Side-chain replacements in an antibody Fv designed against ParE

The target was the plasmid stabilization protein ParE from Hyphomicrobiales.

Target sequence: MTPRLTREAVADLSRLYIDGFETFGSRQADRYAEGLEATLGRIAAYPRMACERPEFDPPLRLHPYGSHLIVYLISEDEDVLVIRILNARQDWQAALS

Starting Fv, numbered sequentially along each chain (H: marks heavy-chain residues, L: light-chain residues, and target residues carry no prefix): VH: QVQLQQSGAELVRPGTSVKISCKASGYTNDDYQIGWVKQRPGHGLEWIGDINMETGRKNYNEKFKGKATLTADTSSSTAYMQLSSLTSEDSAVYFCATDSGDDEYWGQGTTLTVSS VL: DIQMTQSSSSFSVSLGDRTTITCKASEDISLILAWFQQKPGNAPRLLISGADYLETGVPSRFSGSGSGKDYTLSITSLQTEDVATYYCQQLNKRPFTFGGGTKLEIK

Predicted starting complex, target first:
């Protein structure tokens, strides 16, 4: 089951796909997107596999896929909400503050 | 298509300062990080810090605070690292590197030699 | 800061052999780890990101695995072009520290 995404996370996905398409073409961009979607499914099935980051309020969880970090939390309803999908080398701490 | 071009090798005296440049090309916007890495023979790779080219926001490895100063000139797409109060411990190859969505690009390296 | 330890600084292996290079973090880095290859005179080359994602253009004989604090890079059939120094880097939190490197040589 695919978790819910914020509007920002949806925009992050779109930018990620476009960047990959321009760099590597559609075949590689599609493969990367498929693997990312599979990883989102694993997060939805096992949401506590990544530890909470207490430096954020509410606490956030980070799980990598390739060069990106999937940033999510578990909502009050025990559903997964993906906040952002950011490059691991960018200033994601600032983006999440 | 992103490329990073670093300034040339430097031979300098102890106690002076040097400024190494890293010019980026191939980006369509300024929202990206330039990171800096030090490599001494036999000492591997050390992460110095990074800077966002759009905002100028910096993050430093505490070990290099006071030694390294990172700046960016957005208009020329050039990042700079100034190293101050140079000693023989600062002799190394310095690399800049950038995140580019789904890929990573490195400059060619700048060799710094601090010799009395 | 997170300390990254590569316990072997160098070792020799025979062509065609399987080899592994290990990297240990001082705290859980939650798979947020990269592997680099560096040959003399060149900048490092990214091989693996996110602990196990093989970057575009990297031969399939390379693979990464691990969890928590313990990670490995495997080469299943060593080739002459694999002679290099290999570094791990954690991206779990700044500063993004590297391991000390493991130099791979041919017997």
């Amino acid at each position: 089951m695919t978790p819910r995404l914020t509007r920002e996370a949806v925009a992050d996905l779109s930018r990620l796909y476009i960047d990959g398409f321009e760099t590597f073409g559609s075949r590689q961009a599609d493969r990367y997107a498929e693997g990312l979607e599979a990883t989102l499914g694993r997060i939805a099935a096992y949401p506590r596999m990544a530890c909470e980051r207490p430096e954020f309020d509410p606490p956030l969880r980070l799980h990598p896929y390739g060069s990106h970090l999937i940033v999510y939390l578990i909502s009050e309803d025990e559903d997964v909400l993906v906040i952002r999908i950011l490059n691991a080398r960018q200033d994601w701490q600032a983006a999440l503050s | 298509q992103v490329q990073l071009q670093q300034s040339g090798a430097e031979l300098v005296r102890p106690g002076t300062s040097v400024k190494i440049s890293c010019k980026a090309s191939g980006y369509t916007n300024d929202d990206y990080q330039i990171g800096w890495v030090k490599q001494r023979p036999g000492h591997g790779l050390e992460w110095i810090g990074d800077i966002n080219m759009e905002t100028g926001r910096k993050n430093y490895n505490e070990k290099f605070k006071g030694k390294a100063t990172l700046t960016a000139d957005t208009s020329s797409s050039t990042a700079y690292m100034q190293l101050s109060s140079l000693t023989s411990e600062d002799s190394a190859v310095y690399f800049c590197a950038t995140d580019s969505g789904d890929d990573e690009y490195w400059g060619q390296g700048t060799t710094l030699t601090v010799s009395s | 800061d997170i300390q990254m330890t590569q316990s072997s600084s160098s070792f020799s292996v025979s062509l065609g052999d399987r080899t592994t290079i290990t990297c240990k973090a001082s705290e859980d880095i939650s798979l947020i780890l990269a592997w680099f290859q560096q040959k003399p005179g060149n900048a490092p080359r990214l091989l693996i990101s996110g602990a196990d994602y093989l970057e575009t253009g990297v031969p399939s004989r390379f693979s990464g695995s691990g969890s928590g604090k313990d990670y490995t890079l495997s080469i299943t059939s060593l080739q002459t072009e694999d002679v290099a120094t290999y570094y791990c880097q954690q991206l779990n939190k700044r500063p993004f520290t590297f391991g000390g490197g493991t130099k791979l040589e041919i017997k």

Every structure and every conclusion about binding presented here came from computational prediction, not from measurement.

1. The double replacement H:G101D/H:E104Q in CDR-H3 ranked far worse than the starting design. Originally, the H:Gly101 backbone hydrogen-bonded to Ser67 and Asn87, and H:Glu104 formed a salt bridge with Arg89. The variant had no reliably placed complex. Removing that charge pair or bringing an acid near Asp19 could have been responsible, but the two were not separated.

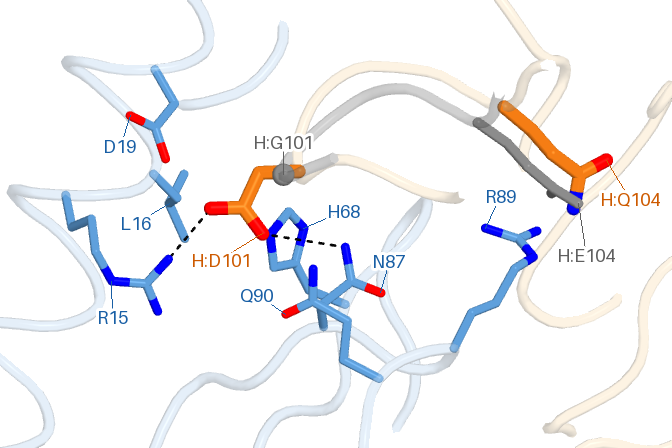
H:G101D/H:E104Q near Asp19, Asn87 and Arg89, with old side chains gray, new ones orange and target residues blue. Only one of the repeated predictions is pictured each time, with dashes for its possible hydrogen bonds; the discussion ignores those that don't recur across predictions.

2. H:N29Y, in CDR-H1, was predicted to diminish binding greatly. H:Asn29 had only grazed Arg15, yet with tyrosine no dependable binding mode emerged. So slight a contact did not explain the loss.

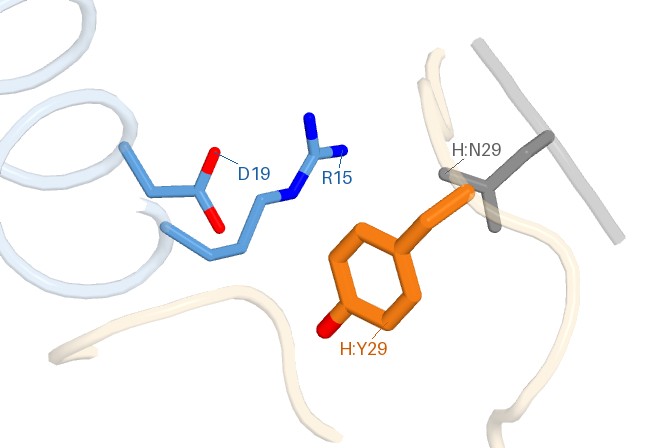
H:N29Y beside Arg15 and Asp19.

3. L:L31K/L:L91Q was computed to be strongly unfavorable. L:Leu31 in CDR-L1 had rested on Pro64, and L:Leu91 in CDR-L3 on Arg89. With both made polar, the docking became uncertain. Lost nonpolar packing was a plausible cause, although neither replacement could be blamed individually.

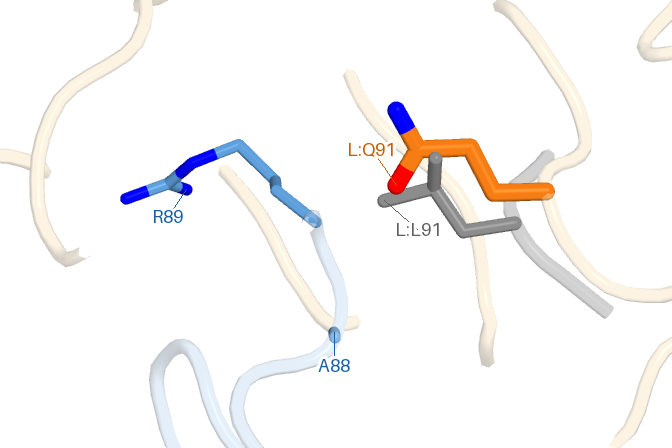
L:L91Q beside Ala88 and Arg89.

4. H:G101F ranked about level with the starting design, which remained the current lead. In place of glycine's backbone hydrogen bonds, the ring lay against a helical surface formed by Leu16, Asp19, Gly20, Phe24 and Tyr32. Meanwhile, H:Asp103 lost its packing on Phe24 and L:Ser49 its packing on Gly66, which may have offset the gain.

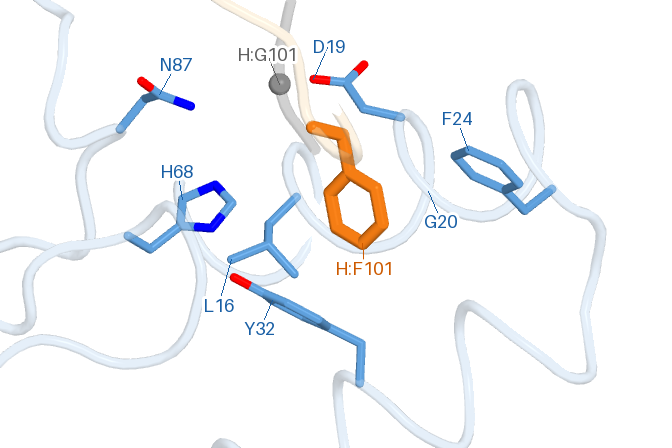
H:G101F among Leu16, Gly20, Phe24 and Tyr32.

5. L:Y53H, in CDR-L2, left predicted binding essentially unchanged and was not kept. Histidine covered Tyr32, Tyr65 and Gly66 as tyrosine had, suggesting that a smaller ring sufficed. Elsewhere, L:Leu91 reached Ala88, while hydrogen bonds from H:Gly101 to Ser67 and from L:Thr56 to Gln28 disappeared.

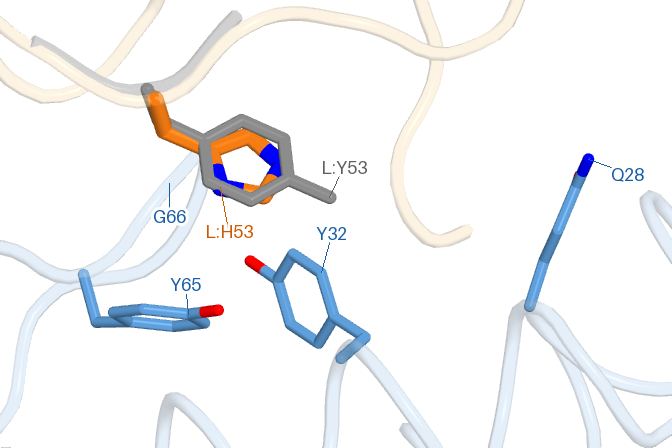
L:Y53H beside Tyr32, Tyr65 and Gly66.

6. H:G101Y was neither superior nor inferior by the score. Tyrosine occupied the same surface as phenylalanine and also met His68. Glycine's hydrogen bonds were lost, although the H:Ser100 backbone now bonded to Asn87. The site evidently had room for a ring, but filling it did not displace the current lead.

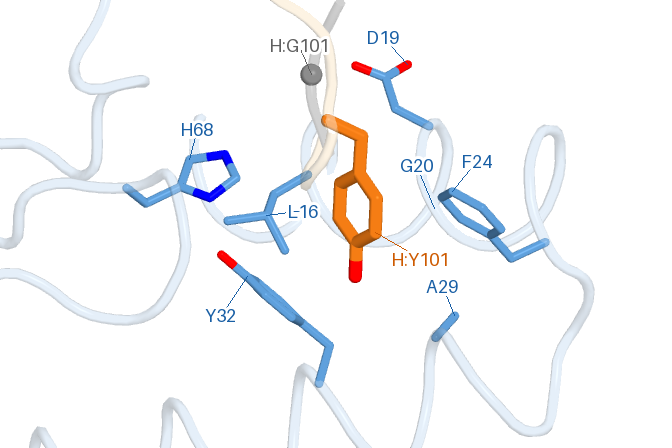
H:G101Y among Leu16, Phe24, Tyr32 and His68.

7. A large drop in predicted binding followed L:S30R in CDR-L1. L:Ser30 had made only glancing contact with Pro64, and the variant could not be placed reliably. A long cation may have been unwelcome near Arg53, but no modelled contact established this.

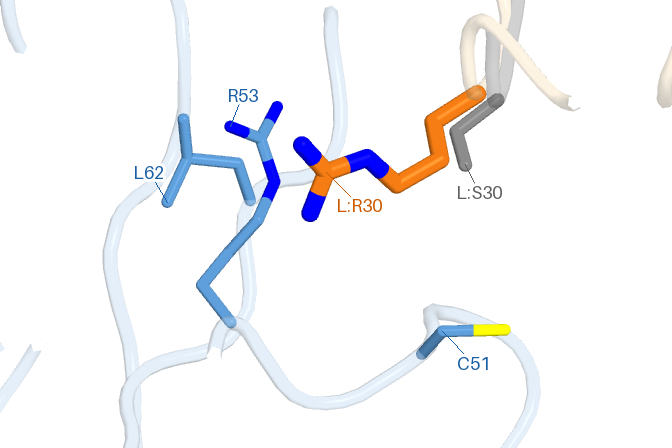
L:S30R, overlaid on the earlier design's pose, near Cys51, Arg53 and Leu62.

8. L:Y53W ranked far below the current lead. Tyrosine's packing on Tyr32, Tyr65 and Gly66 gave way to an ill-defined complex. Since histidine had been tolerated, the bulkier indole probably exceeded the available space.

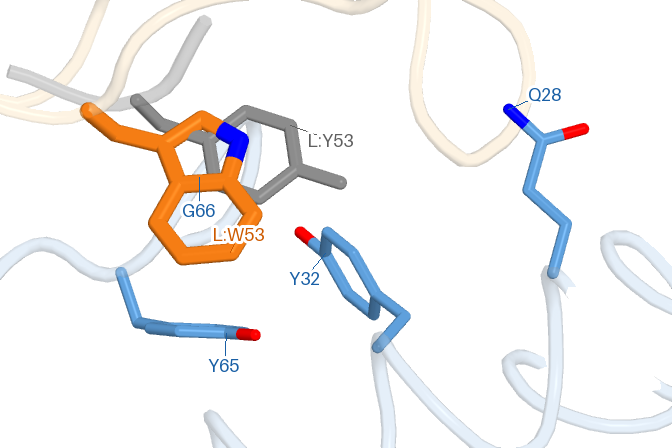
L:Y53W beside Gln28, Tyr32, Tyr65 and Gly66.

9. H:N59D, in CDR-H2, was computed to be highly unfavorable. H:Asn59 had hydrogen-bonded to Asp91, whereas aspartate placed one negative charge beside another, presumably causing repulsion despite its similar shape. The light chain also lost contacts from L:Ser49 and L:Gly50 to Gly66, and from L:Arg94 to the Gln90 backbone.

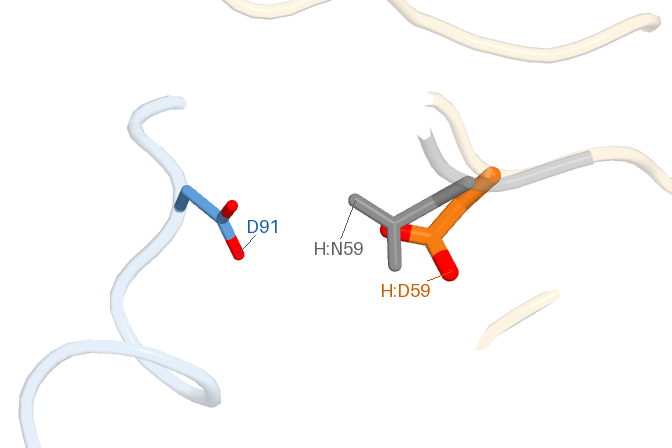
H:N59D beside Asp91.

10. H:S100K, in CDR-H3, was predicted to boost binding and became the current lead. Serine had no persistent contact with the target. Lysine lay along Asp19 and formed a salt bridge with Glu22, so its length and charge appeared to suit this acidic helix face. The hydrogen bond from H:Gly101 to Ser67 was lost.

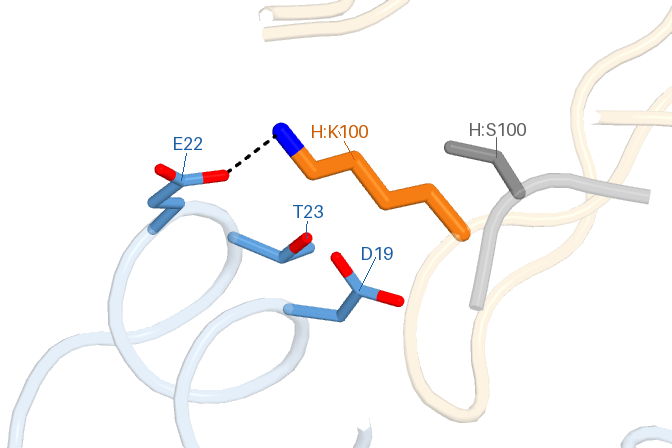
H:S100K beside Asp19, Glu22 and Thr23.

11. L:Y53I ranked about the same as the new lead and was set aside. Isoleucine kept the packing on Tyr65 and Gly66 but not on Tyr32, suggesting that a ring was dispensable. H:Asp102 gained contacts with Phe24 and Ser67, while L:Ser49 lost its hydrogen bond to Gly66.

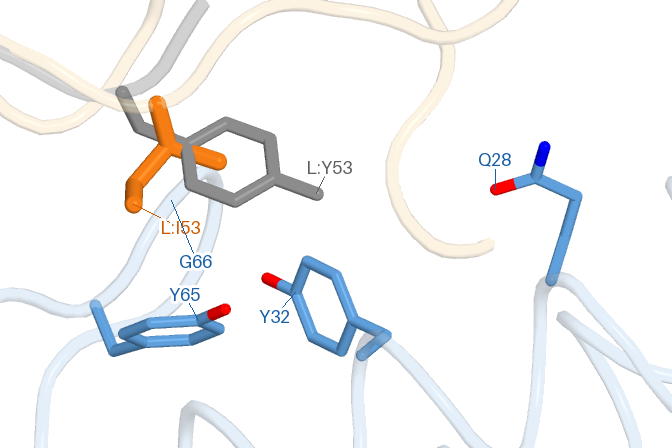
L:Y53I beside Tyr32, Tyr65 and Gly66.

12. The CDR-H1 pair H:T28A/H:Q33R was markedly inferior by the score. H:Thr28 had only brushed Glu22, whereas H:Gln33 had packed against Gln90. The variant yielded no trustworthy arrangement. Arginine may have crowded the loop bearing Arg89 and Gln90, but its effect was not isolated.

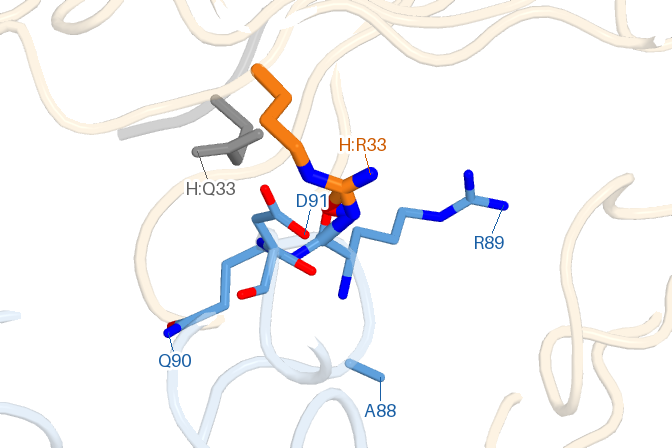
H:Q33R beside Arg89, Gln90 and Asp91.

13. L:I32L/L:S49R was predicted to diminish binding sharply. Leucine in CDR-L1 retained isoleucine's contact with Pro64 but lost Leu69. At framework position L:49, arginine still touched Gly66 and Ser67, but it gave up serine's hydrogen bonds to their backbone and brought positive charge close to Arg89. The Fv shifted toward Ala50 and Cys51, losing contacts with Phe24, Gly66 and Arg89. Repulsion was a plausible cause, although either replacement could have contributed.

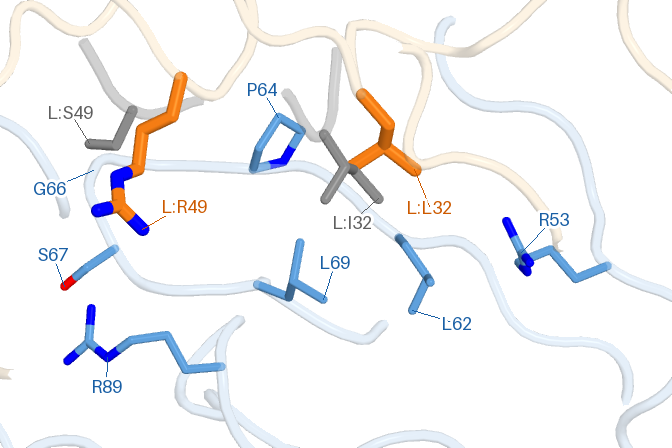
L:I32L/L:S49R near Pro64, Gly66, Ser67, Leu69 and Arg89.

14. L:L91W was computed to be roughly neutral and was not retained. Tryptophan kept leucine's packing on Ala88 and Arg89 and extended to Ser67. L:Phe96 gained contact with Arg89, and L:Tyr53 bonded to Gln28. However, the hydrogen bond from L:Gln89 to Arg89 and the salt bridge from L:Arg94 to Asp91 were lost, perhaps cancelling those gains.

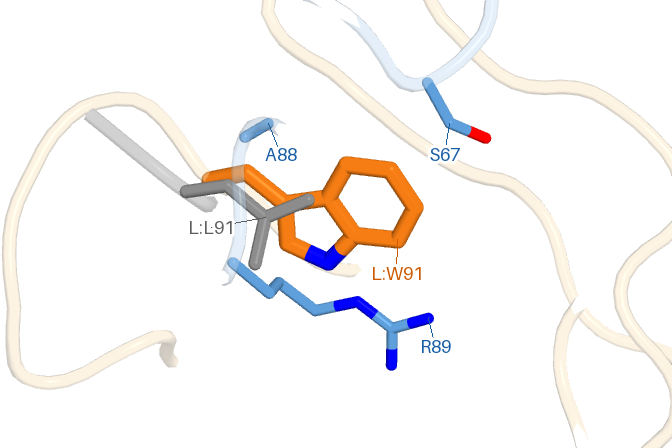
L:L91W beside Ser67, Ala88 and Arg89.

15. L:R94W, in CDR-L3, ranked much worse than the current lead. Arginine had hydrogen-bonded to the backbone of Arg89 and Gln90 and paired with Asp91, whereas tryptophan merely skimmed Gln93. H:Gln33 gained a bond to the Asp91 backbone, and L:Ser49 lost one to Ser67. Because the previous variant had tolerated losing the salt bridge, the backbone bonds probably mattered considerably.

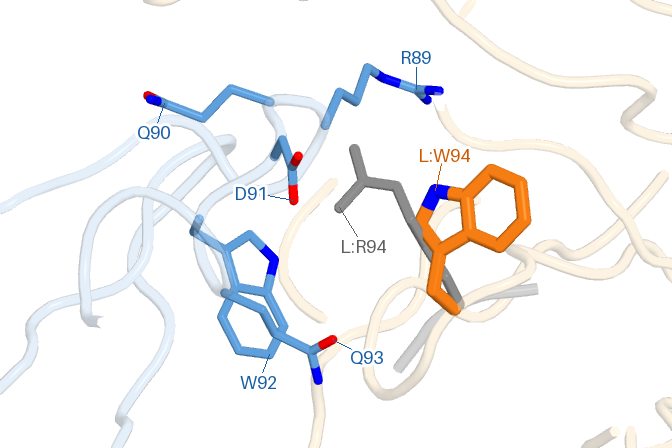
L:R94W beside Arg89, Gln90, Asp91 and Gln93.

16. H:T28N/H:D102Q made little difference to predicted binding and was not carried forward. Asparagine, like threonine, scarcely reached Glu22. In CDR-H3, glutamine preserved aspartate's packing on Tyr32 but exchanged its hydrogen bonds to Ser67 for one to Gln28, which L:Tyr53 also engaged. One set of polar contacts seemed to substitute for another.

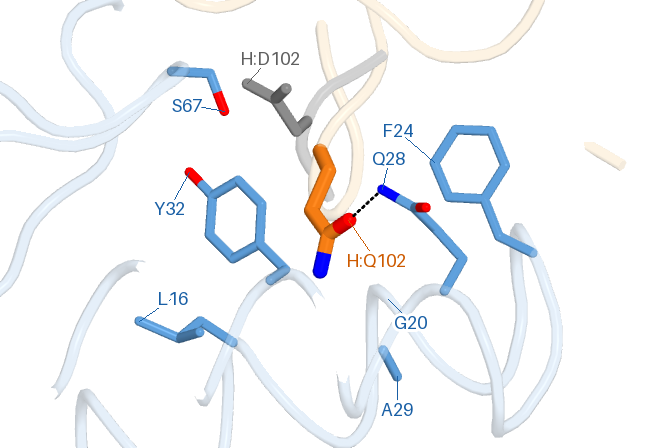
H:D102Q near Gln28, Tyr32 and Ser67.

17. H:G101F, now made alongside H:Lys100, was superior by the score and became the current lead. Glycine in this background had only fleeting contacts. Phenylalanine packed against Leu16, Asp19, Gly20, Thr23, Phe24 and Tyr32, its backbone bonded to Asn87, and H:Asp102 gained packing on Ser67. Unlike in variant 4, there were no firm glycine hydrogen bonds to surrender, which may explain why the same replacement now helped.

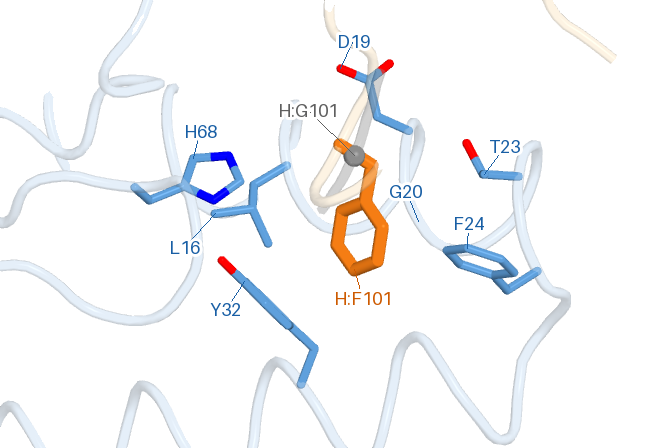
H:G101F among Leu16, Gly20, Thr23, Phe24 and Tyr32.

18. H:D99S/L:Y53H was computed to be favorable and was adopted. In CDR-H3, serine gave up aspartate's salt bridge with Arg89 but still packed against it and added a hydrogen bond to Asn87. Histidine retained Tyr32 and Gly66 but not Tyr65, and H:Asp102 lost its packing on Ser67. L:Y53H alone had been neutral, hinting at a role for serine, but that was in an earlier background, so the gain could only be assigned to the pair.

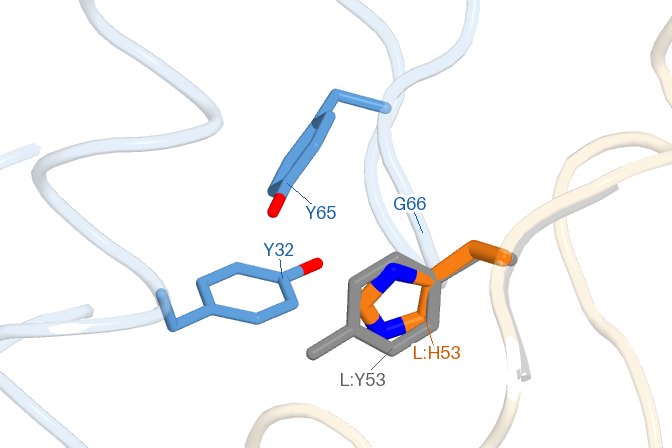
L:Y53H beside Tyr32, Tyr65 and Gly66.

The best design overall was variant 18, carrying H:D99S/H:S100K/H:G101F/L:Y53H. It ranked far better than the starting Fv, and its predicted interface was well defined.

Final sequence: VH: QVQLQQSGAELVRPGTSVKISCKASGYTNDDYQIGWVKQRPGHGLEWIGDINMETGRKNYNEKFKGKATLTADTSSSTAYMQLSSLTSEDSAVYFCATSKFDDEYWGQGTTLTVSS VL: DIQMTQSSSSFSVSLGDRTTITCKASEDISLILAWFQQKPGNAPRLLISGADHLETGVPSRFSGSGSGKDYTLSITSLQTEDVATYYCQQLNKRPFTFGGGTKLEIK

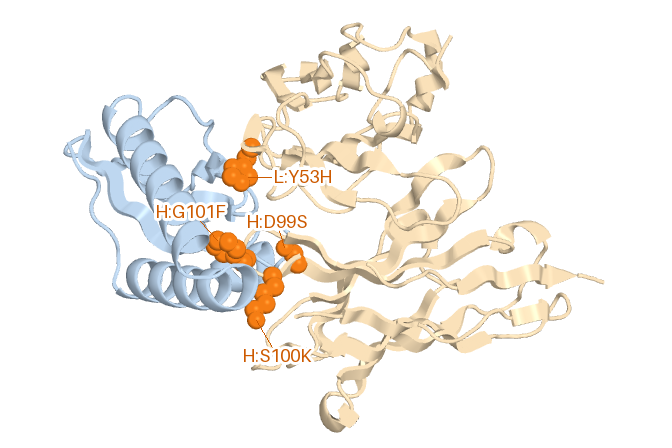
The final complex, with the target pale blue, the binder pale orange and the changed side chains as orange spheres.

The predictions favored a CDR-H3 that engaged the target's helical surface, with a long cation at H:100 for Asp19 and Glu22 and, in its company, phenylalanine at H:101 against Leu16, Gly20, Phe24 and Tyr32. Around the loop from Asn87 to Asp91, they favored arginine at L:94 and a neutral hydrogen-bond donor at H:59. The best design also held Arg89 with an acid at H:104 and leucine at L:91, where tryptophan was tolerated, and reached Asn87 with serine at H:99. Along Pro64 to Ser67, it kept aliphatic side chains at L:31 and L:32 and a small hydroxyl at L:49, although these were only tested in pairs. Position L:53 accepted tyrosine, histidine or isoleucine.

The predictions argued against an acid facing Asp91, tryptophan at L:53 or L:94, and the bulky replacements tried at the peripheral positions H:29 and L:30. On the weaker evidence of paired replacements, they also disfavored arginine near Arg89, polar residues in place of the light-chain leucines, and an acid at H:101 combined with loss of the charge at H:104.